Redesigning a nanobody against a Roseobacteraceae tail assembly chaperone

The starting design is a 120-residue nanobody that lays all three of its CDR loops against a mostly helical face of a tail assembly chaperone from Roseobacteraceae. All structures here are predictions, and the binding outcomes are computed from their interfaces rather than measured.

Target: MDLNQLDMAEYAAAGAVLEVRHPATDEILMGDDKKPMTITLLGADSPAFKRAVQDIQAANQKRKNVSPAEQERNTVNALARATVGWSDNWTWDGQPFPYSPENCRRLYSERPWTRTQVDEFIADRANFFVKA

Starting binder: EVQLVESGGGLVQPGGSLRLSCAASGFTIDGYYMAWFRQAPGKEREFVAESPSARRTNYGASVVGRFTMSRDDSKNTVYLQMNSLRAEDTAVYYCAAFAGLALPREYQYWGQGTLVTVSS

This is the structural model for those sequences.
Amino acid sequence: MDLNQLDMAEYAAAGAVLEVRHPATDEILMGDDKKPMTITLLGADSPAFKRAVQDIQAANQKRKNVSPAEQERNTVNALARATVGWSDNWTWDGQPFPYSPENCRRLYSERPWTRTQVDEFIADRANFFVKA
Amino acid sequence: EVQLVESGGGLVQPGGSLRLSCAASGFTIDGYYMAWFRQAPGKEREFVAESPSARRTNYGASVVGRFTMSRDDSKNTVYLQMNSLRAEDTAVYYCAAFAGLALPREYQYWGQGTLVTVSS
Repeated sequence: MDLNQLDMAEYAAAGAVLEVRHPATDEILMGDDKKPMTITLLGADSPAFKRAVQDIQAANQKRKNVSPAEQERNTVNALARATVGWSDNWTWDGQPFPYSPENCRRLYSERPWTRTQVDEFIADRANFFVKA
Repeated sequence: EVQLVESGGGLVQPGGSLRLSCAASGFTIDGYYMAWFRQAPGKEREFVAESPSARRTNYGASVVGRFTMSRDDSKNTVYLQMNSLRAEDTAVYYCAAFAGLALPREYQYWGQGTLVTVSS
């Protein structure tokens, strides 16, 4: 194996697809089209995510206390910066719920169970390594 | 005000069982990694179990097969069922919470702990 083939930052920046799971049953969530509901994510080794975390750490060093609400907002914002899209089959309140930065923050804020699925996915390098 | 309050500790004989509870207030545990750690006198704090969700749990090697962690997000509570207890399980057991961000994993909220003593 040539080390040029193991640039994990490059794999993380290329992104990967998470199939979202039901918070109680752990089965893959399906849209009305009977296809998996997915989120496309950058990995934790990606420059974009590393910058997001660094920005939060720098801001926190300038403050003595970070409230629970602020910490949750920081987590939501960092995960959103690692999110590049999701499948076309998302609905909310009977309406299409397309990817946008605003909708992404809404998802992670109002459906907190999504956050640990996303966080675990982006932290696992195996999810971003694509075997040729 | 964030609080994690452990309960259920006590004195138990070797081979016995205890069930610990951790009630959270000031935040909702949905969306958090919840965990149990323990610290025996004179030793470093040791990872026991972690639950990213109601269906997923990771265990430390010293307790796998004997301890079961669960969480009930609707009650804002996590549990640790400890079976087949041994003298070396004697420790103060702590509940902890971590909001995420892939690395590093540094638990932000901690309880005051509950003492478990395993002795004849």

Residues are numbered sequentially along each chain, not by an antibody scheme. In the binder's CDR1, D30 rests against target P112 and W113, Y32 hydrogen bonds to target E72, and Y33 lies across target T116, D119 and E120. In CDR2, the backbone of P52 bonds to target T116, R55 reaches target A24, and R56 forms a salt bridge with target E120. In CDR3, L101 and A102 meet a largely nonpolar patch that includes target F49, T75 and A78, and Q108 bonds to target Q71. Framework residue V2 touches target P68. Each variant is compared with the parent, meaning the best design so far.

The first change, Q108S in CDR3, is expected to enhance affinity. The glutamine lies against target Q71 and hydrogen bonds to it, whereas the shorter serine has no consistent partner in this model. Elsewhere, binder L103 gains contact with target T75, binder P104 meets target V53, and binder Y33 bonds to the backbone of target T116, although binder Y32 lets go of target E72. The smaller side chain may allow CDR3 to settle more comfortably. S108 is carried forward.

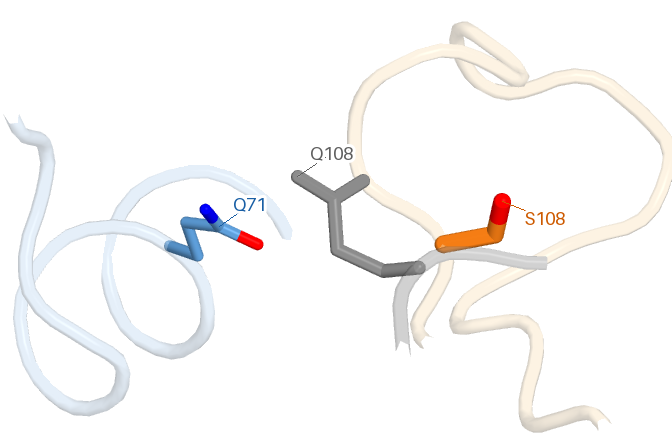
Q108S beside target Q71, with the old side chain in gray, the new one in orange and the target in blue. Throughout, dashed lines are the polar contacts of just the one model drawn; the text goes by what most predictions agree on, which may be fewer bonds.

P104L, also in CDR3, leaves predicted affinity about the same. Proline touches target V53 and Q57, and leucine extends that contact to I56. The pose shifts, so that the backbone of binder A99 gains hydrogen bonds to target Q71 and T75 while binder Y33 and L101 lose bonds around target T116, D119 and E120. These gains and losses plausibly cancel, and the parent stays.

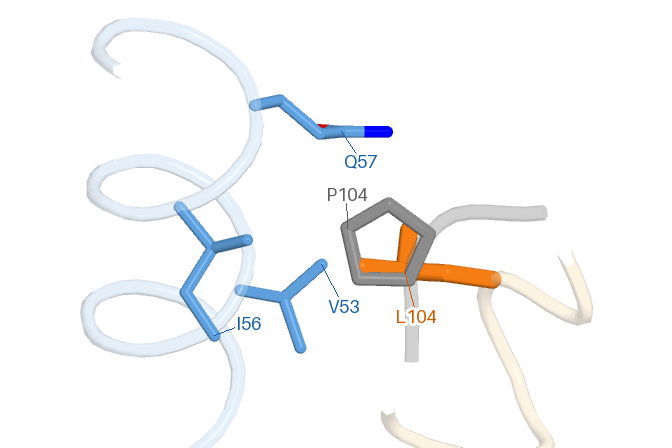
P104L with target V53, I56 and Q57.

The CDR3 change Y109N is expected to reduce affinity. In the parent, the tyrosine both leans on target Q71 and hydrogen bonds to it. Asparagine only grazes target P68 and Q71, and binder P104 also loses target V53. Although asparagine can form hydrogen bonds, it probably lacks the reach and broad surface of the ring. Y109 is retained.

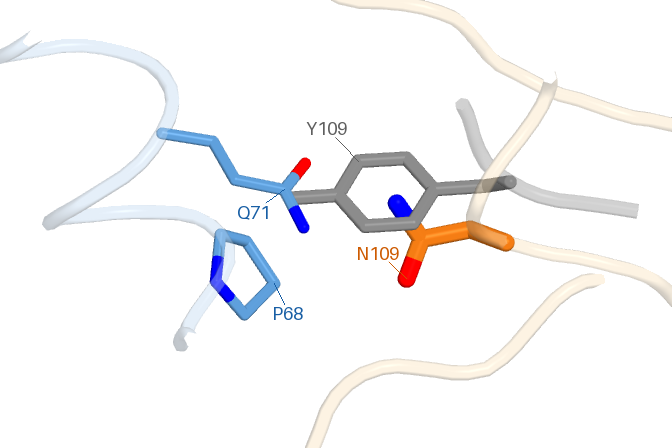
Y109N with target P68 and Q71.

With T57I in CDR2, affinity is expected to be essentially unchanged. Neither threonine nor isoleucine makes lasting contact with the target. A little packing appears elsewhere, such as binder P52 against target E120, but it brings no evident benefit, and the change is not kept.

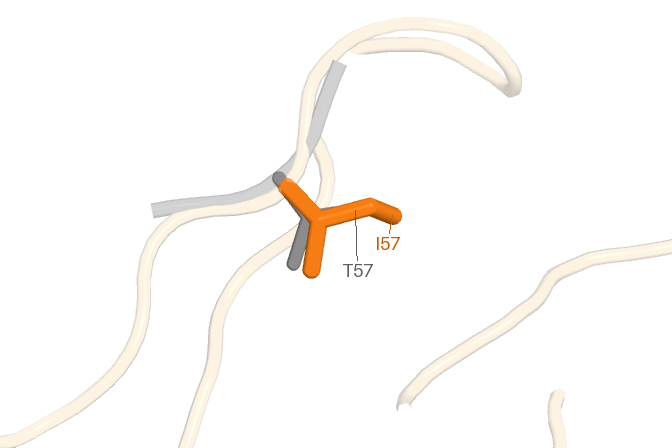
T57I, with no target residue near enough to draw.

P52S in CDR2 is expected to reduce affinity sharply. Serine preserves the backbone hydrogen bond to target T116, adds packing there and bonds to target E120, so the local contacts do not explain the result. The pose does shift, and binder Y33 loses its bonds to the target backbone, while binder L101 loses its bond to target D119. Proline restricts backbone motion, and it may be holding CDR2 in a useful shape. The parent keeps it.

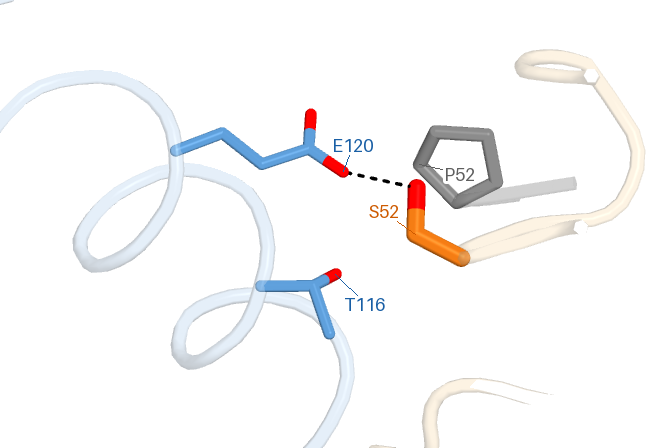
P52S with target T116 and E120.

The next variant combines I29F and Y32W in CDR1 with P104L in CDR3, and it is expected to enhance affinity. Position 29 has no regular target contact before or after. Y32 only brushes target R115 and T116, but the larger tryptophan sits against target P68 and E72 and hydrogen bonds to E72, a good use of a broad ring that carries a donor. L104 again adds target I56, and the pose shifts. Since P104L alone was neutral, W32 is a tempting explanation, but no variant isolates it. All three changes enter the parent.

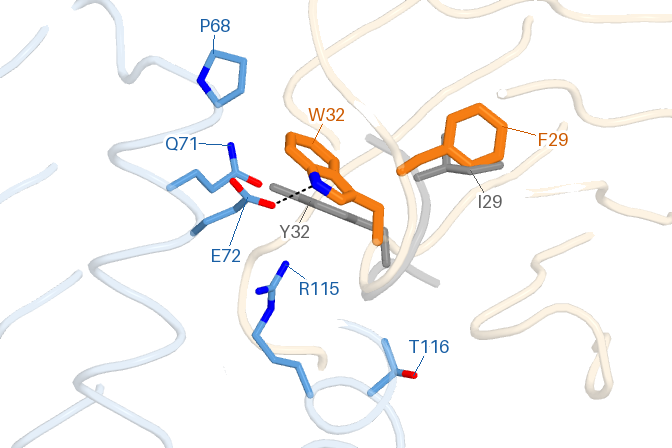
Y32W and I29F with target P68, Q71, E72, R115 and T116.

Back in CDR2, P52L is expected to reduce affinity by a large margin. Leucine lies against target T116 and E120, but the backbone hydrogen bond to T116 is gone. Binder R56 also loses its salt bridge to target E120, and binder Y33 no longer packs there. The bulkier residue may disturb its neighbours. With both a small polar and a larger nonpolar replacement faring badly, proline's shape seems to be what matters, and P52 stays.

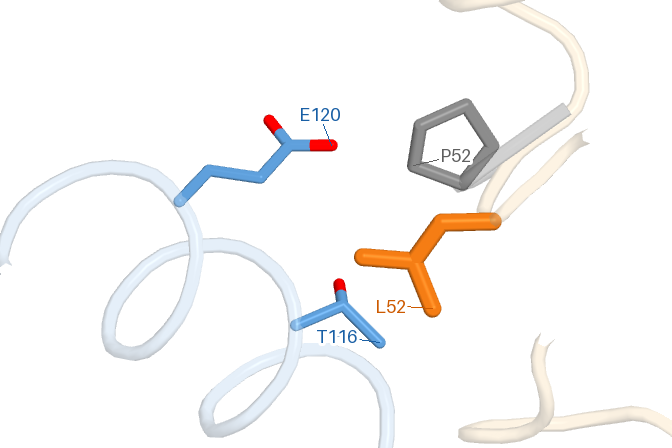
P52L with target T116 and E120.

Together, D30Y and G31L in CDR1 and L101F in CDR3 are expected to reduce affinity greatly. D30 contacts target P112 and W113, while tyrosine keeps only W113. Leucine at 31 rests on target P112, which glycine merely skims. Phenylalanine at 101 keeps target F49, I56 and A78, and trades L79 for V53 and T75. Meanwhile, binder W32 loses its bond to target E72, and binder Y33 loses packing on target T116 and E120. Three larger side chains may crowd the interface, though the blame cannot be assigned to any one. None is kept.

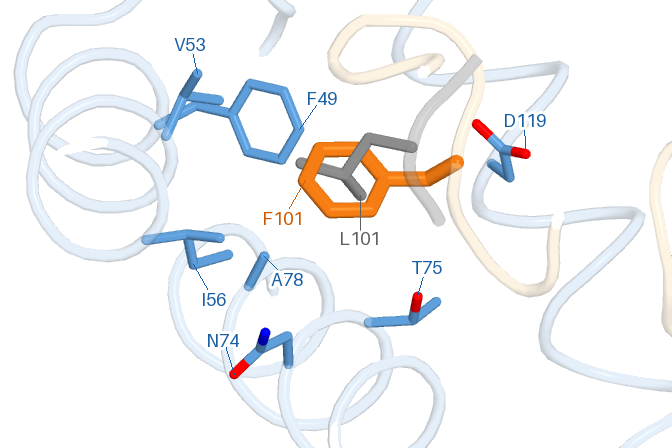
L101F with target F49, V53, I56, N74, T75, A78 and D119.

L103A in CDR3 is expected to enhance affinity. Leucine presses on target F49, whereas alanine has only glancing contact with target A44, F49 and A123. Nearby, binder L101 exchanges target I56 for T75, and binder A102 closes on target D119. Binder R56 gains a bond to target T116, although binder A99 loses its backbone bonds to target Q71 and T75. Removing bulk may help the neighbouring residues seat themselves. This variant becomes the parent.

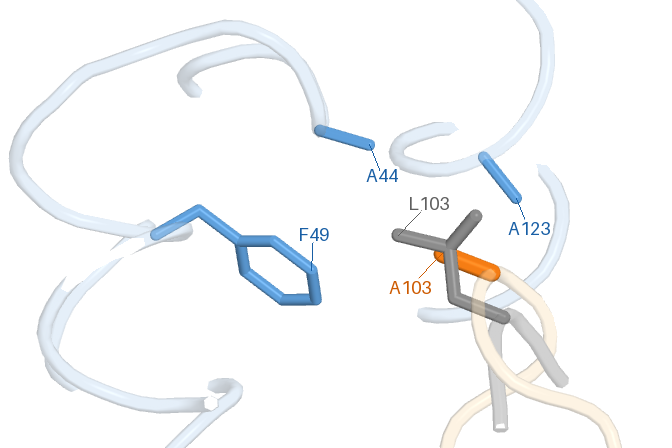
L103A with target A44, F49 and A123.

At the adjacent position, L104Y has little effect on predicted affinity. Leucine now touches target V53, and tyrosine reaches target F49 as well. Binder L101 regains a backbone bond to target D119 but loses target L79, and binder Y109 loses a bond to target V66. There appears to be room for a ring but no net reward, so L104 remains.

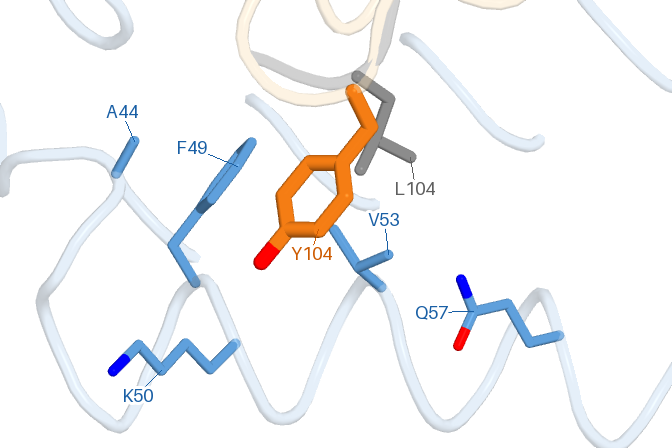
L104Y with target A44, F49, K50, V53 and Q57.

Y33L in CDR1 is expected to reduce affinity severely. Tyrosine spans target T116, D119 and E120 and hydrogen bonds to D119. Leucine, which is shorter and has no hydroxyl, holds none of these contacts. Binder P52 also loses its bond to target T116, and binder F27 and W32 lose target P68 and Q71, respectively. This suggests that Y33 anchors the wider interface, and the parent retains it.

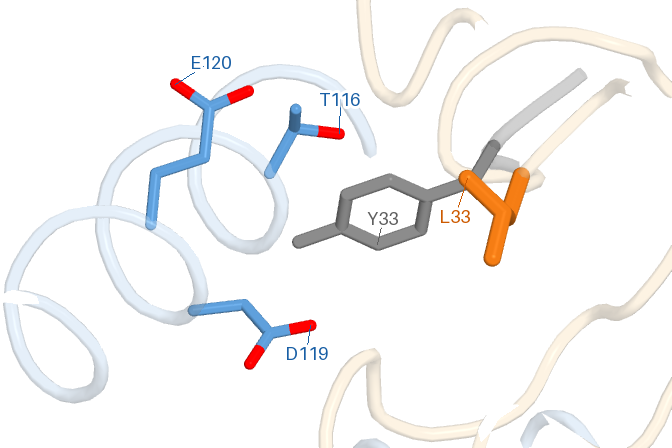
Y33L with target T116, D119 and E120.

For Y109H in CDR3, expected affinity is about level with the parent. The tyrosine by now covers target P68 and Q71 and hydrogen bonds to both Q71 and the backbone of target V66. Histidine keeps only the Q71 bond, so the other contacts seem dispensable while that one persists. The parent is unchanged.

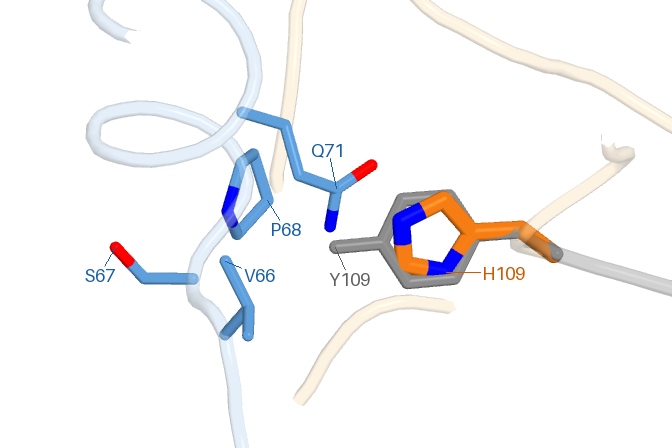
Y109H with target V66, S67, P68 and Q71.

Y109F is likewise expected to leave affinity much as it is. Without the hydroxyl, both hydrogen bonds disappear, but the ring still lies on target P68 and Q71. Taken with histidine, and with asparagine on an earlier parent, this suggests that the position needs a ring able to engage Q71, whether by packing or by bonding. Tyrosine stays.

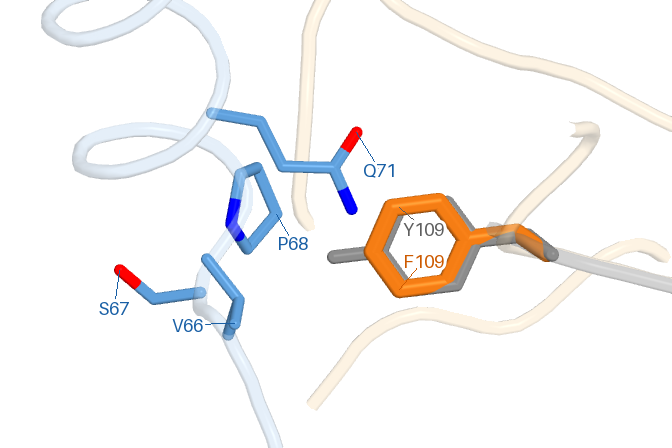
Y109F with target V66, S67, P68 and Q71.

L101A in CDR3 is expected to reduce affinity steeply. Leucine fits among target F49, T75, A78 and L79, while alanine reaches only L79 and D119. Binder W32 also loses its contact with target Q71 and its bond to target E72. A methyl group probably leaves this hydrophobic patch poorly covered, and new polar contacts from CDR2 do not make up the difference. L101 is kept.

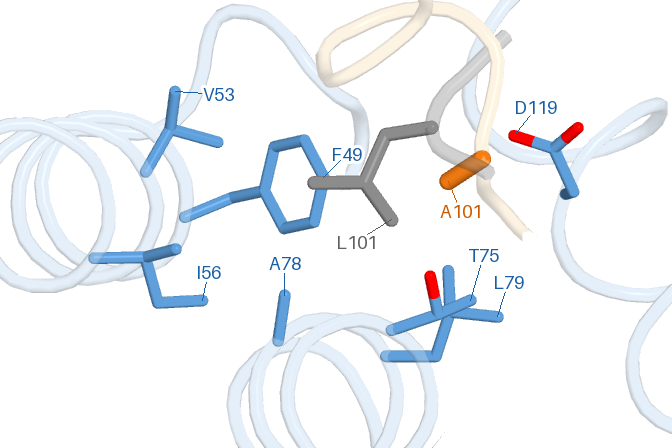
L101A with target F49, V53, I56, T75, A78, L79 and D119.

A variant with one change in each CDR, G31Q, R55Q and A102P, is expected to reduce affinity drastically. In the parent, G31 lies just within reach of target P112, R115 and T116, R55 bonds to the backbone of target A24, and the backbone of A102 bonds to target D119. The variant cannot be placed reliably on the target, so its contacts are unknown. Proline has no backbone NH to donate, which could break the D119 bond, but either glutamine might also contribute. The parent stands.

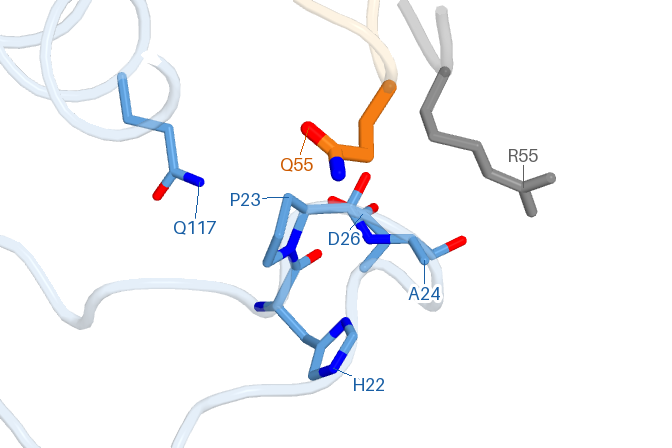
R55Q, with the variant laid onto the parent's pose, near target H22, P23, A24, D26 and Q117.

R56N in CDR2 makes no appreciable difference to predicted affinity. Arginine hydrogen bonds to target T116 and forms a salt bridge with target E120, and asparagine replaces these with a hydrogen bond to E120. A neutral polar partner apparently serves about as well as a charged one. The change is not adopted.

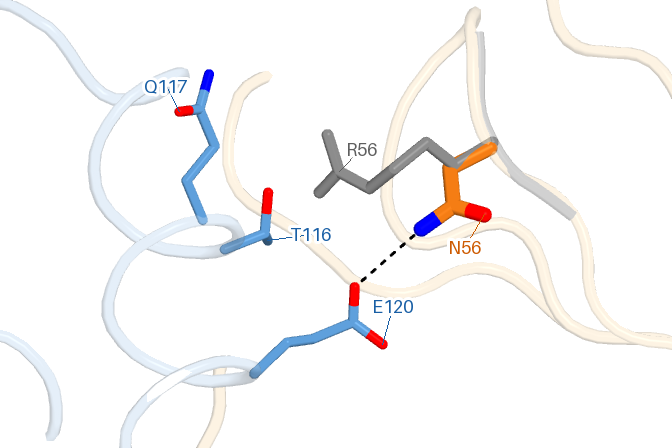
R56N with target T116, Q117 and E120.

The best design overall carries I29F, Y32W, L103A, P104L and Q108S. Its interface is predicted with confidence, and together the changes are expected to enhance affinity greatly over the start.

Final binder: EVQLVESGGGLVQPGGSLRLSCAASGFTFDGWYMAWFRQAPGKEREFVAESPSARRTNYGASVVGRFTMSRDDSKNTVYLQMNSLRAEDTAVYYCAAFAGLAALREYSYWGQGTLVTVSS

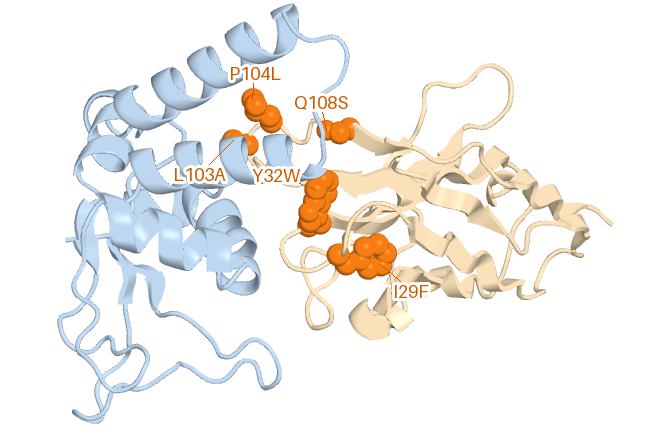
The final complex, with the target in pale blue, the binder in pale orange and the side chains that differ from the start as orange spheres.

The predictions favor a binder that holds three neighbouring parts of this target. On the helix bearing target T116, D119 and E120, they favor tyrosine at binder position 33, proline at 52 and a polar residue at 56, which need not be charged. The backbone bond from binder A102 to target D119 also looks worth preserving. On the patch formed by target F49, T75, A78 and L79, they favor leucine at binder 101, with a small residue at 103 and some freedom at 104. Around target P68, Q71 and E72, they favor an aromatic ring at binder 109 and a short serine at 108, which bonds to Q71 in the final model. Tryptophan at binder 32 fits here too, though its support comes from a combined change.

The predictions argue against replacing binder P52, trimming Y33 or L101, or removing the ring at 109, and against the combinations that enlarge G31 while altering 101 or 102. An added contact at the changed position is not enough by itself, since the favored designs are those in which the surrounding anchors also stay seated.